The target is a DUF1825 domain-containing protein from Thaumasvirus: MDREEKLGHIQDCKNLIDKQKTFYTRLCLASSEDPEASDMKERINALTNAFGYDDLIECMNAMVATLEAAADL

The starting binder is a nanobody, numbered sequentially along its chain: QVQLQESGGGLVQAGGSLRLSCAASGTLSNIILMGWYRQAPGKERELVASIFIDGDTKYADSVKGRFTISRDNAKNTVYLQMNSLKPEDTAVYYCAVIRLLPGFGGEAERYWGQGTQVTVSS

The two are predicted to dock like this:
């Protein structure tokens, strides 16, 4: 109802998504030297592909676009 | 491909301040990590500061407390506020970004700016 409250909640969701992007990026950067990081990256990508996306960052960007559309920008 | 445009370098007296800026353009998806490196004559390029999209930062020990990195995610621009400058800070400063390639899960490309000269006179 209150536009400012809706935008605040959307911003909180965006902040959480940014933390997940950071975590995933750290995982990708570690993968060449850490087999457990590589295995986790591959599992995440397999799940992401099962939901119809080519990579997790693309999926997260689509979620943000959906949130912004729901808030009527 | 990502293009980087640096600005803000120059000549300054010791104790002074400069603010570097670097704007990214081109393919802007998946630019999660941005940063600044520097290279003084006869030395290897070294990390000065880096910042993730969520605001998490890292600094070289030699600049902690004097330099502050920040970014504007809407503009894909990274800044380096340099205070209490010393002659030892004299170097070419390079903007860098890391972009994860879409569809390849974890493959990263690193892009460099052309560099901007910072000269600190005693």
């Amino acid at each position: 109802m209150d536009r400012e409250e809706k935008l605040g909640h959307i911003q909180d969701c965006k902040n959480l998504i940014d933390k997940q992007k950071t975590f995933y990026t750290r995982l990708c950067l570690a993968s060449s030297e850490d087999p457990e990081a590589s295995d986790m990256k591959e599992r995440i990508n397999a799940l992401t592909n099962a939901f119809g996306y080519d990579d997790l960052i693309e999926c997260m960007n689509a979620m943000v676009a959906t949130l912004e559309a729901a808030a009527d920008l | 491909q990502v293009q980087l445009q640096e600005s803000g370098g120059g000549l300054v007296q010791a104790g002074g301040s400069l603010r570097l800026s670097c704007a990214a353009s081109g393919t802007l998806s998946n630019i999660i990590l941005m940063g600044w490196y520097r290279q003084a004559p006869g030395k290897e390029r070294e990390l000065v500061a880096s910042i993730f999209i969520d605001g998490d930062t890292k600094y070289a020990d030699s600049v902690k407390g004097r330099f502050t990195i920040s970014r504007d995610n809407a503009k894909n621009t990274v800044y380096l506020q340099m205070n209490s400058l010393k002659p030892e800070d004299t170097a070419v400063y390079y903007c860098a970004v890391i972009r994860l390639l879409p569809g390849f899960g974890g493959e990263a490309e690193r892009y460099w700016g052309q560099g901007t000269q910072v000269t600190v006179s005693s």

The site is mostly helical. CDR2 lies along the target's Asp18 to Arg26, CDR1 touches its Lys21, Thr25 and Ile57, and CDR3 reaches from its Tyr24 and Cys28 to the loop bearing Asp55. All structures here, and all gains, losses and ties, are computed rather than measured.

The first mutant changes binder phenylalanine 52, which rests on the target's Thr22, Thr25 and Arg26, to arginine. It is a far poorer predicted binder. No reliable pose emerges, probably because a positive charge replaces a ring beside Arg26.

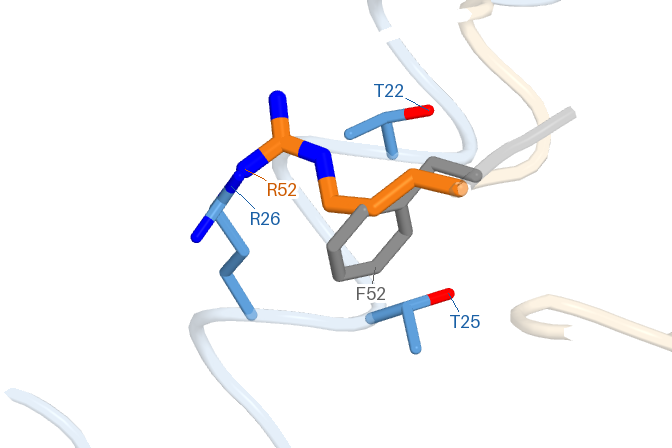
Phenylalanine 52 (gray) to arginine (orange), overlaid on the earlier pose, with target Thr22, Thr25 and Arg26 (blue). Each close-up shows one of several predicted models, with close polar atoms joined by dashes; the discussion ignores those that don't recur across predictions.

In CDR3, proline 102, which grazes target Asp55, goes to valine. The score is essentially unchanged. Valine meets target Glu58 and nearby contacts shift, to no net advantage, so the starting sequence remains the working design.

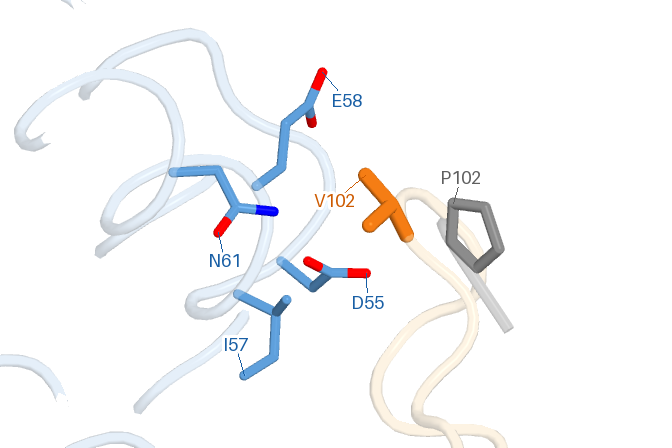
Proline 102 to valine, near target Asp55, Ile57 and Glu58.

Next come glycine 103 to lysine and glycine 106 to aspartate. The first glycine's backbone hydrogen-bonds to target Asp55; the second skims the target's Cys28 and Lys41. The modelled interaction gets weaker. Docking becomes uncertain, perhaps because the loop needs glycine's flexibility at one or both positions.

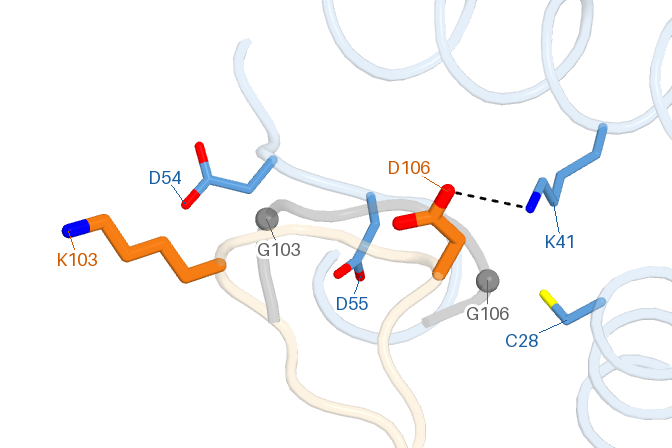
Glycine 103 to lysine and glycine 106 to aspartate, with target Cys28, Lys41 and Asp55.

Binder aspartate 54, nestled against the target's Asp18, Lys19 and Thr22 and hydrogen-bonded to the last, becomes tryptophan. This mutant is far inferior by the score. It has no dependable pose; the bulky indole probably cannot reproduce the carboxylate's close polar fit.

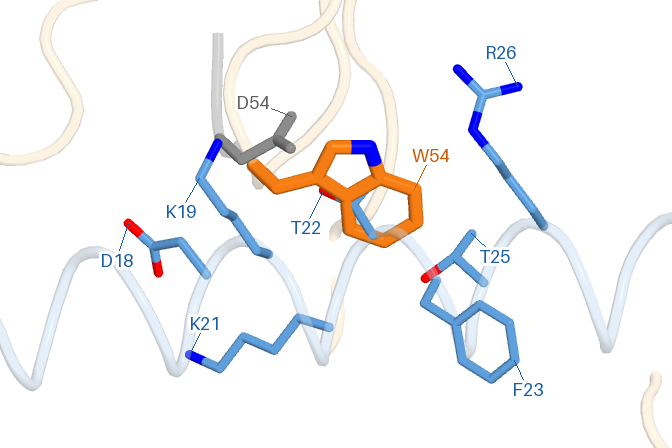
Aspartate 54 to tryptophan, overlaid on the earlier pose by target Asp18, Lys19 and Thr22.

Glycine 103 to methionine alters just the residue whose backbone bonds to target Asp55. The result is a poorer predicted binder. Its placement is unresolved, suggesting that this turn of CDR3 has trouble accommodating a side chain.

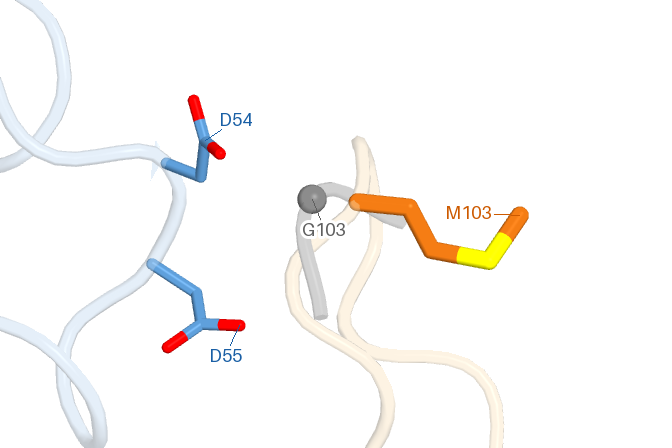
Glycine 103 to methionine, beside target Asp54 and Asp55.

Its neighbor, phenylalanine 104, has no lasting target contact and goes to lysine. The modelled interaction gets stronger, and this becomes the working design. The Lys104 backbone bonds to target Asp55, binder Asn30 bonds to target Asn61, and binder Ile98 and Leu100 reach target Leu29 and Ile57, respectively. Binder Gly105 loses its backbone bond to target Lys41. The loop seems to reseat, with lysine perhaps suiting the acidic surroundings.

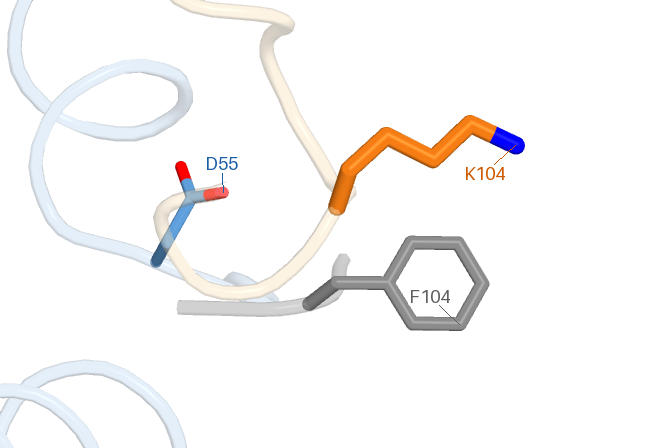
Phenylalanine 104 to lysine, beside target Asp55.

Aspartate 54 to asparagine is then paired with glycine 106 to leucine. The aspartate bonds to target Thr22, while the glycine brushes the target's Tyr24, Cys28 and Asp55. Predicted binding is much weaker. No clear pose forms, and either lost charge near target Lys19 or crowding in CDR3 could be responsible.

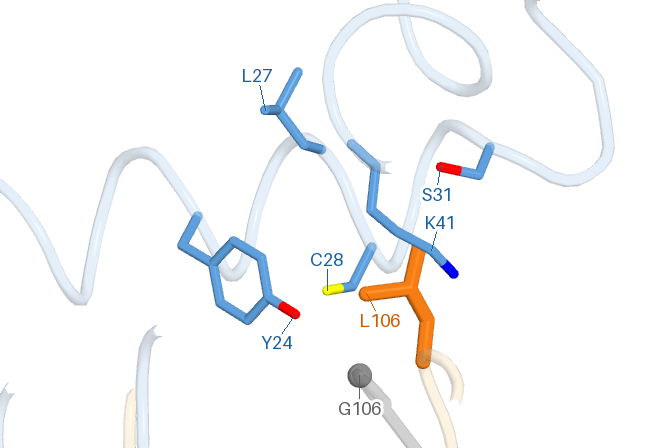
Glycine 106 to leucine, overlaid on the earlier pose near target Tyr24, Cys28 and Lys41.

Glycine 103 to tyrosine and glycine 105 to leucine replace two residues whose backbones now bond to target Asp55. By the score, the pair is greatly inferior. The binder cannot be placed reliably, plausibly because the added bulk distorts the turn presenting those backbone groups.

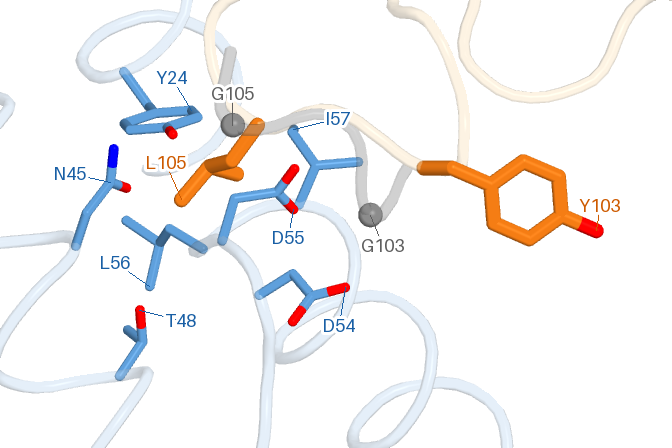
Glycine 103 to tyrosine and glycine 105 to leucine, overlaid on the earlier pose around target Asn45 and Asp55.

Binder leucine 100, lying against the target's Tyr24 and Ile57, changes to glutamine. This is a much poorer predicted binder. The pose is uncertain, so in this background leucine's nonpolar contact may help hold CDR3 in place.

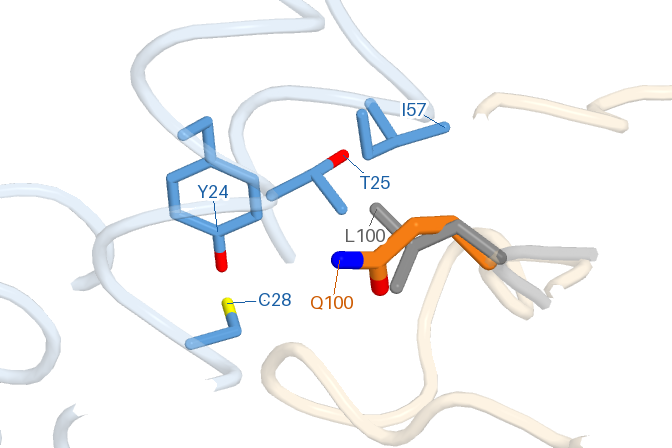
Leucine 100 to glutamine, among target Tyr24, Thr25, Cys28 and Ile57.

In CDR2, lysine 58, which has no consistent target partner, goes to glutamate. The mutant is superior by the score and becomes the working design, retaining Lys104. The glutamate forms a salt bridge with target Arg26, as binder Asp56 already does. Reversing the charge probably turns repulsion into attraction.

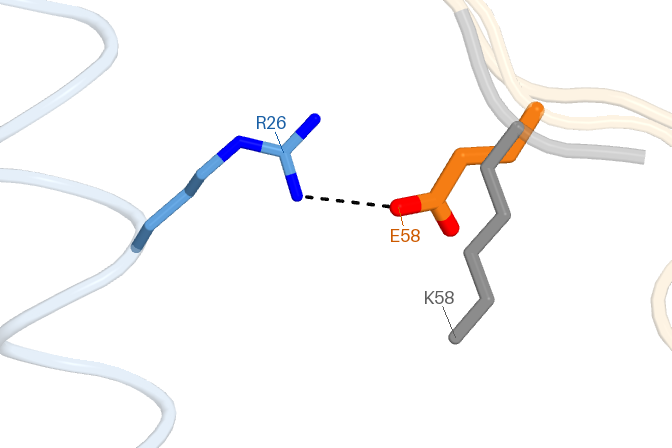
Lysine 58 to glutamate, beside target Arg26.

Leucine 100, now touching the target's Tyr24, Thr25 and Ile57, goes to phenylalanine. The modelled interaction weakens. The ring adds target Cys28 to those contacts, but binder Gly103 and Lys104 lose their backbone bonds to target Asp55, as though its bulk levers the loop away.

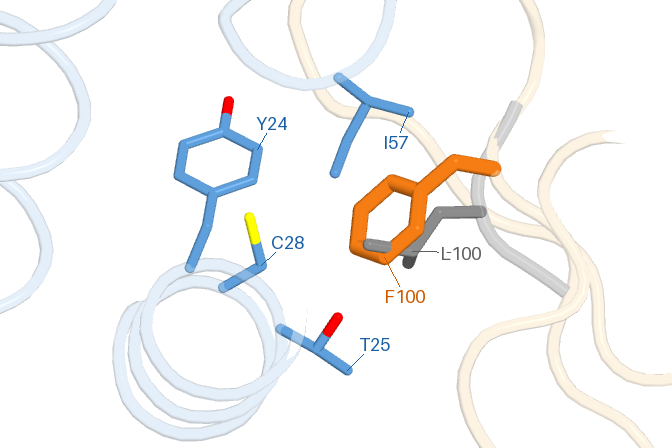
Leucine 100 to phenylalanine, among target Tyr24, Thr25, Cys28 and Ile57.

Binder glutamate 58 to arginine comes with leucine 100 to arginine, replacing a partner of target Arg26 and the side chain on target Tyr24, Thr25 and Ile57. The predicted binder is far poorer. It finds no convincing pose, which could reflect repulsion from Arg26, a charge on a largely nonpolar patch, or both.

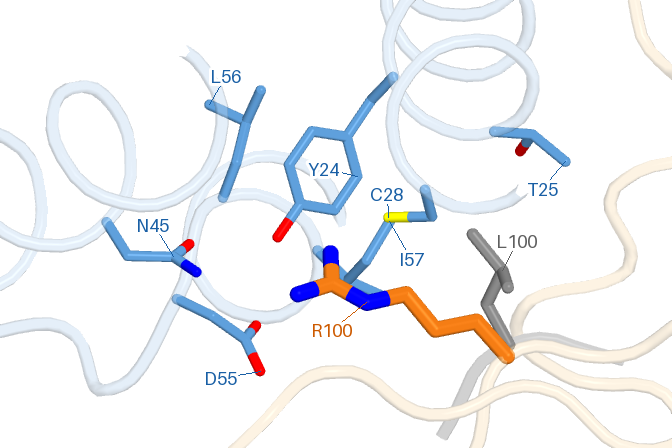
Leucine 100 to arginine, overlaid on the earlier pose by target Tyr24, Thr25 and Ile57.

Binder isoleucine 53, which leans on target Asp18, becomes aspartate. The modelled interaction gets much weaker. Docking is unresolved, likely because two carboxylates would face each other.

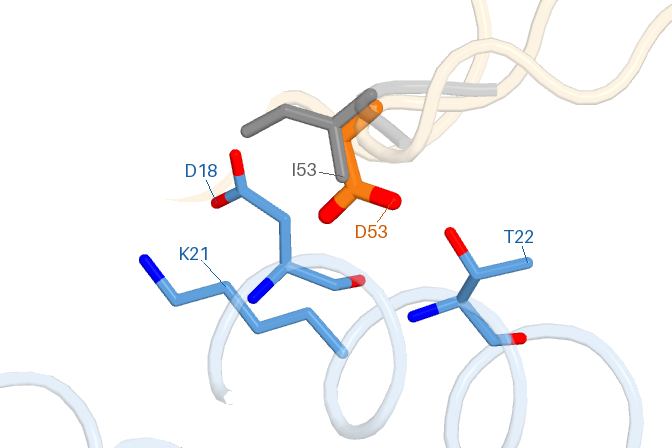
Isoleucine 53 to aspartate, overlaid on the earlier pose near target Asp18 and Lys21.

Isoleucine 53 to valine, against target Asp18, is combined with leucine 100 to phenylalanine, on target Tyr24, Thr25 and Ile57. The mutant is inferior by the score. Valine touches the target's Asp18 and Lys21, while binder Ile32 loses Lys21 and binder Asp54 gains a backbone bond to target Thr22. The same two bonds to target Asp55 vanish as with phenylalanine alone, which points to the ring.

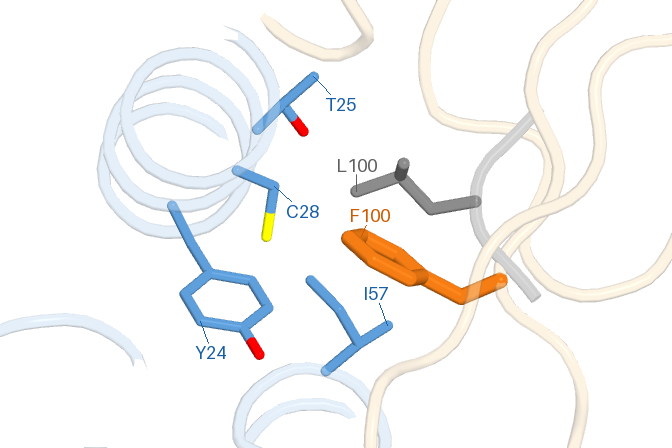
Leucine 100 to phenylalanine, with target Tyr24, Cys28 and Ile57.

Leucine 101 to tyrosine and glycine 106 to proline change two light contacts: both residues graze target Asp55, and the glycine also brushes Tyr24, Cys28 and Lys41. Predicted binding is far weaker. Tyrosine stays peripheral, proline presses on the target's Cys28 and Leu29, and binder Lys104 loses its bond to Asp55. Proline may constrain the loop, though neither substitution is tested alone.

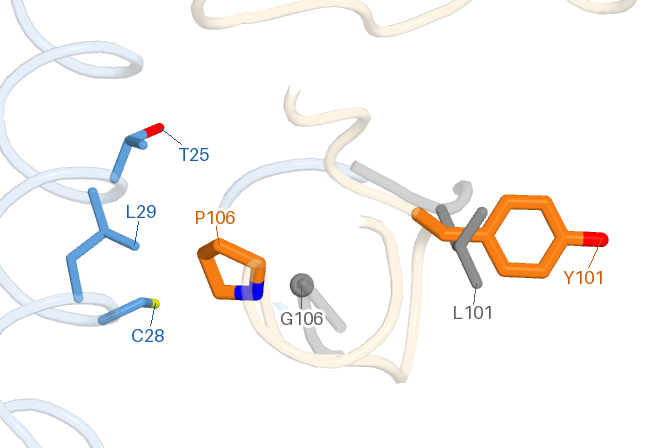
Leucine 101 to tyrosine and glycine 106 to proline near target Cys28 and Leu29, with the old binder overlaid on the new pose.

Phenylalanine 52 to tryptophan is paired with leucine 100 to glutamine. The phenylalanine covers target Thr22, Thr25 and Arg26; the leucine meets target Tyr24, Thr25 and Ile57. This is a better predicted binder, and both substitutions enter the working design. Trp52 keeps the same partners, Gln100 hydrogen-bonds to Thr25 while touching Ile57, and binder Pro102 gains contact with target Glu58. Glutamine scored much worse earlier, before binder Glu58 and Trp52 were present. A better anchored CDR2 may accommodate it, but the two substitutions' contributions cannot be separated.

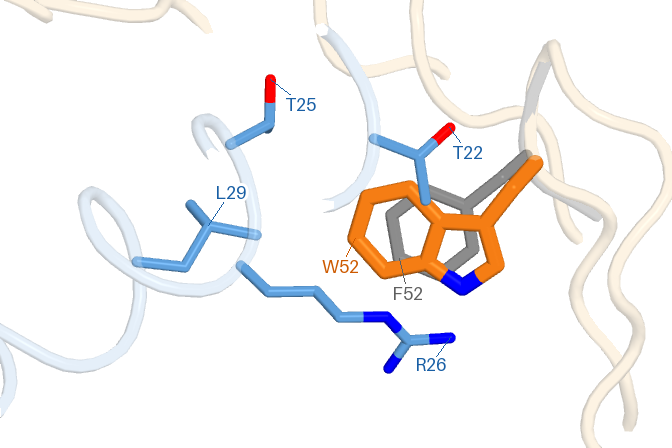
Phenylalanine 52 to tryptophan, with target Thr22, Thr25, Arg26 and Leu29.

Proline 102, now seated on the target's Ile57 and Glu58, goes to leucine. The modelled interaction gets weaker. Leucine only skims that surface, suggesting that a more compact residue fits it better.

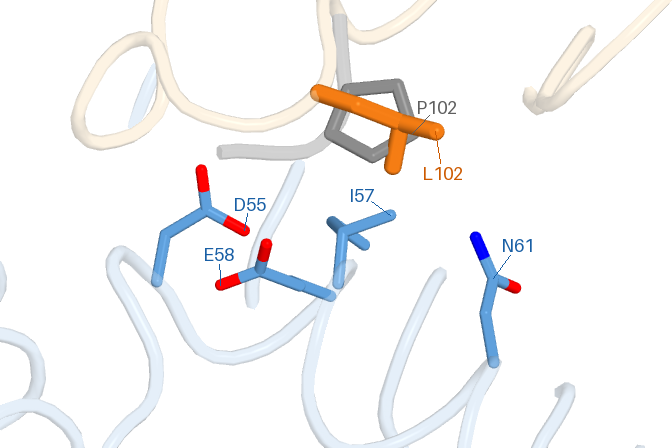
Proline 102 to leucine, near target Ile57, Glu58 and Asn61.

Isoleucine 53 to arginine and aspartate 54 to asparagine alter two residues touching target Asp18, the aspartate also meeting target Lys19 and Thr22. The mutant is far inferior by the score. No trustworthy pose results; arginine may be repelled by the target's nearby lysines, and asparagine gives up a charge that probably complements them.

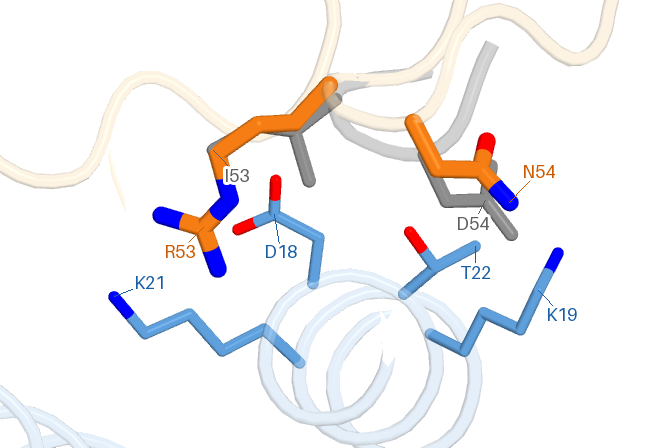
Isoleucine 53 to arginine and aspartate 54 to asparagine, overlaid on the earlier pose by target Asp18, Lys19, Lys21 and Thr22.

The best design, a far better predicted binder than the start and confidently docked, carries Trp52, Glu58, Gln100 and Lys104: QVQLQESGGGLVQAGGSLRLSCAASGTLSNIILMGWYRQAPGKERELVASIWIDGDTEYADSVKGRFTISRDNAKNTVYLQMNSLKPEDTAVYYCAVIRQLPGKGGEAERYWGQGTQVTVSS

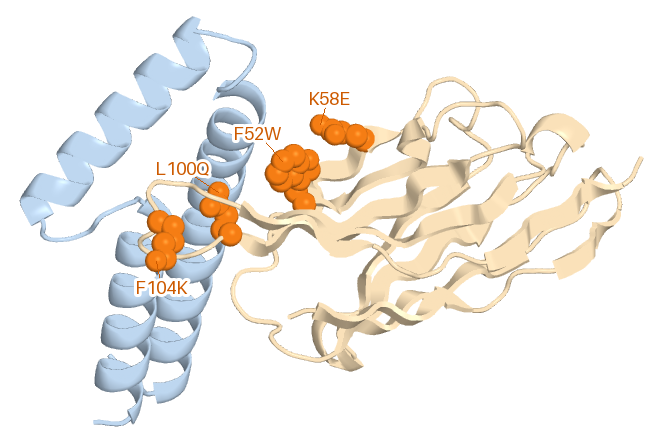
The final complex, with the target pale blue, the binder pale orange and the substituted side chains as orange spheres.

In CDR2, the predictions favor an aromatic residue at 52 over the target's Thr22, Thr25 and Arg26, a branched nonpolar residue at 53, aspartate at 54 bonding to Thr22, and carboxylates at 56 and 58 to pair with Arg26. They disfavor arginine at 52, a charge at 53 and bulk at 54.

In CDR3, they favor a turn that offers its backbone to target Asp55, with glycines at 103 and 105 around Lys104, and a compact residue at 102. Position 100 suits leucine, or glutamine in the company of binder Trp52 and Glu58, while phenylalanine there costs backbone bonds. Adding side chains at the loop's glycines, including 106, is best avoided, although only 103 is tested on its own.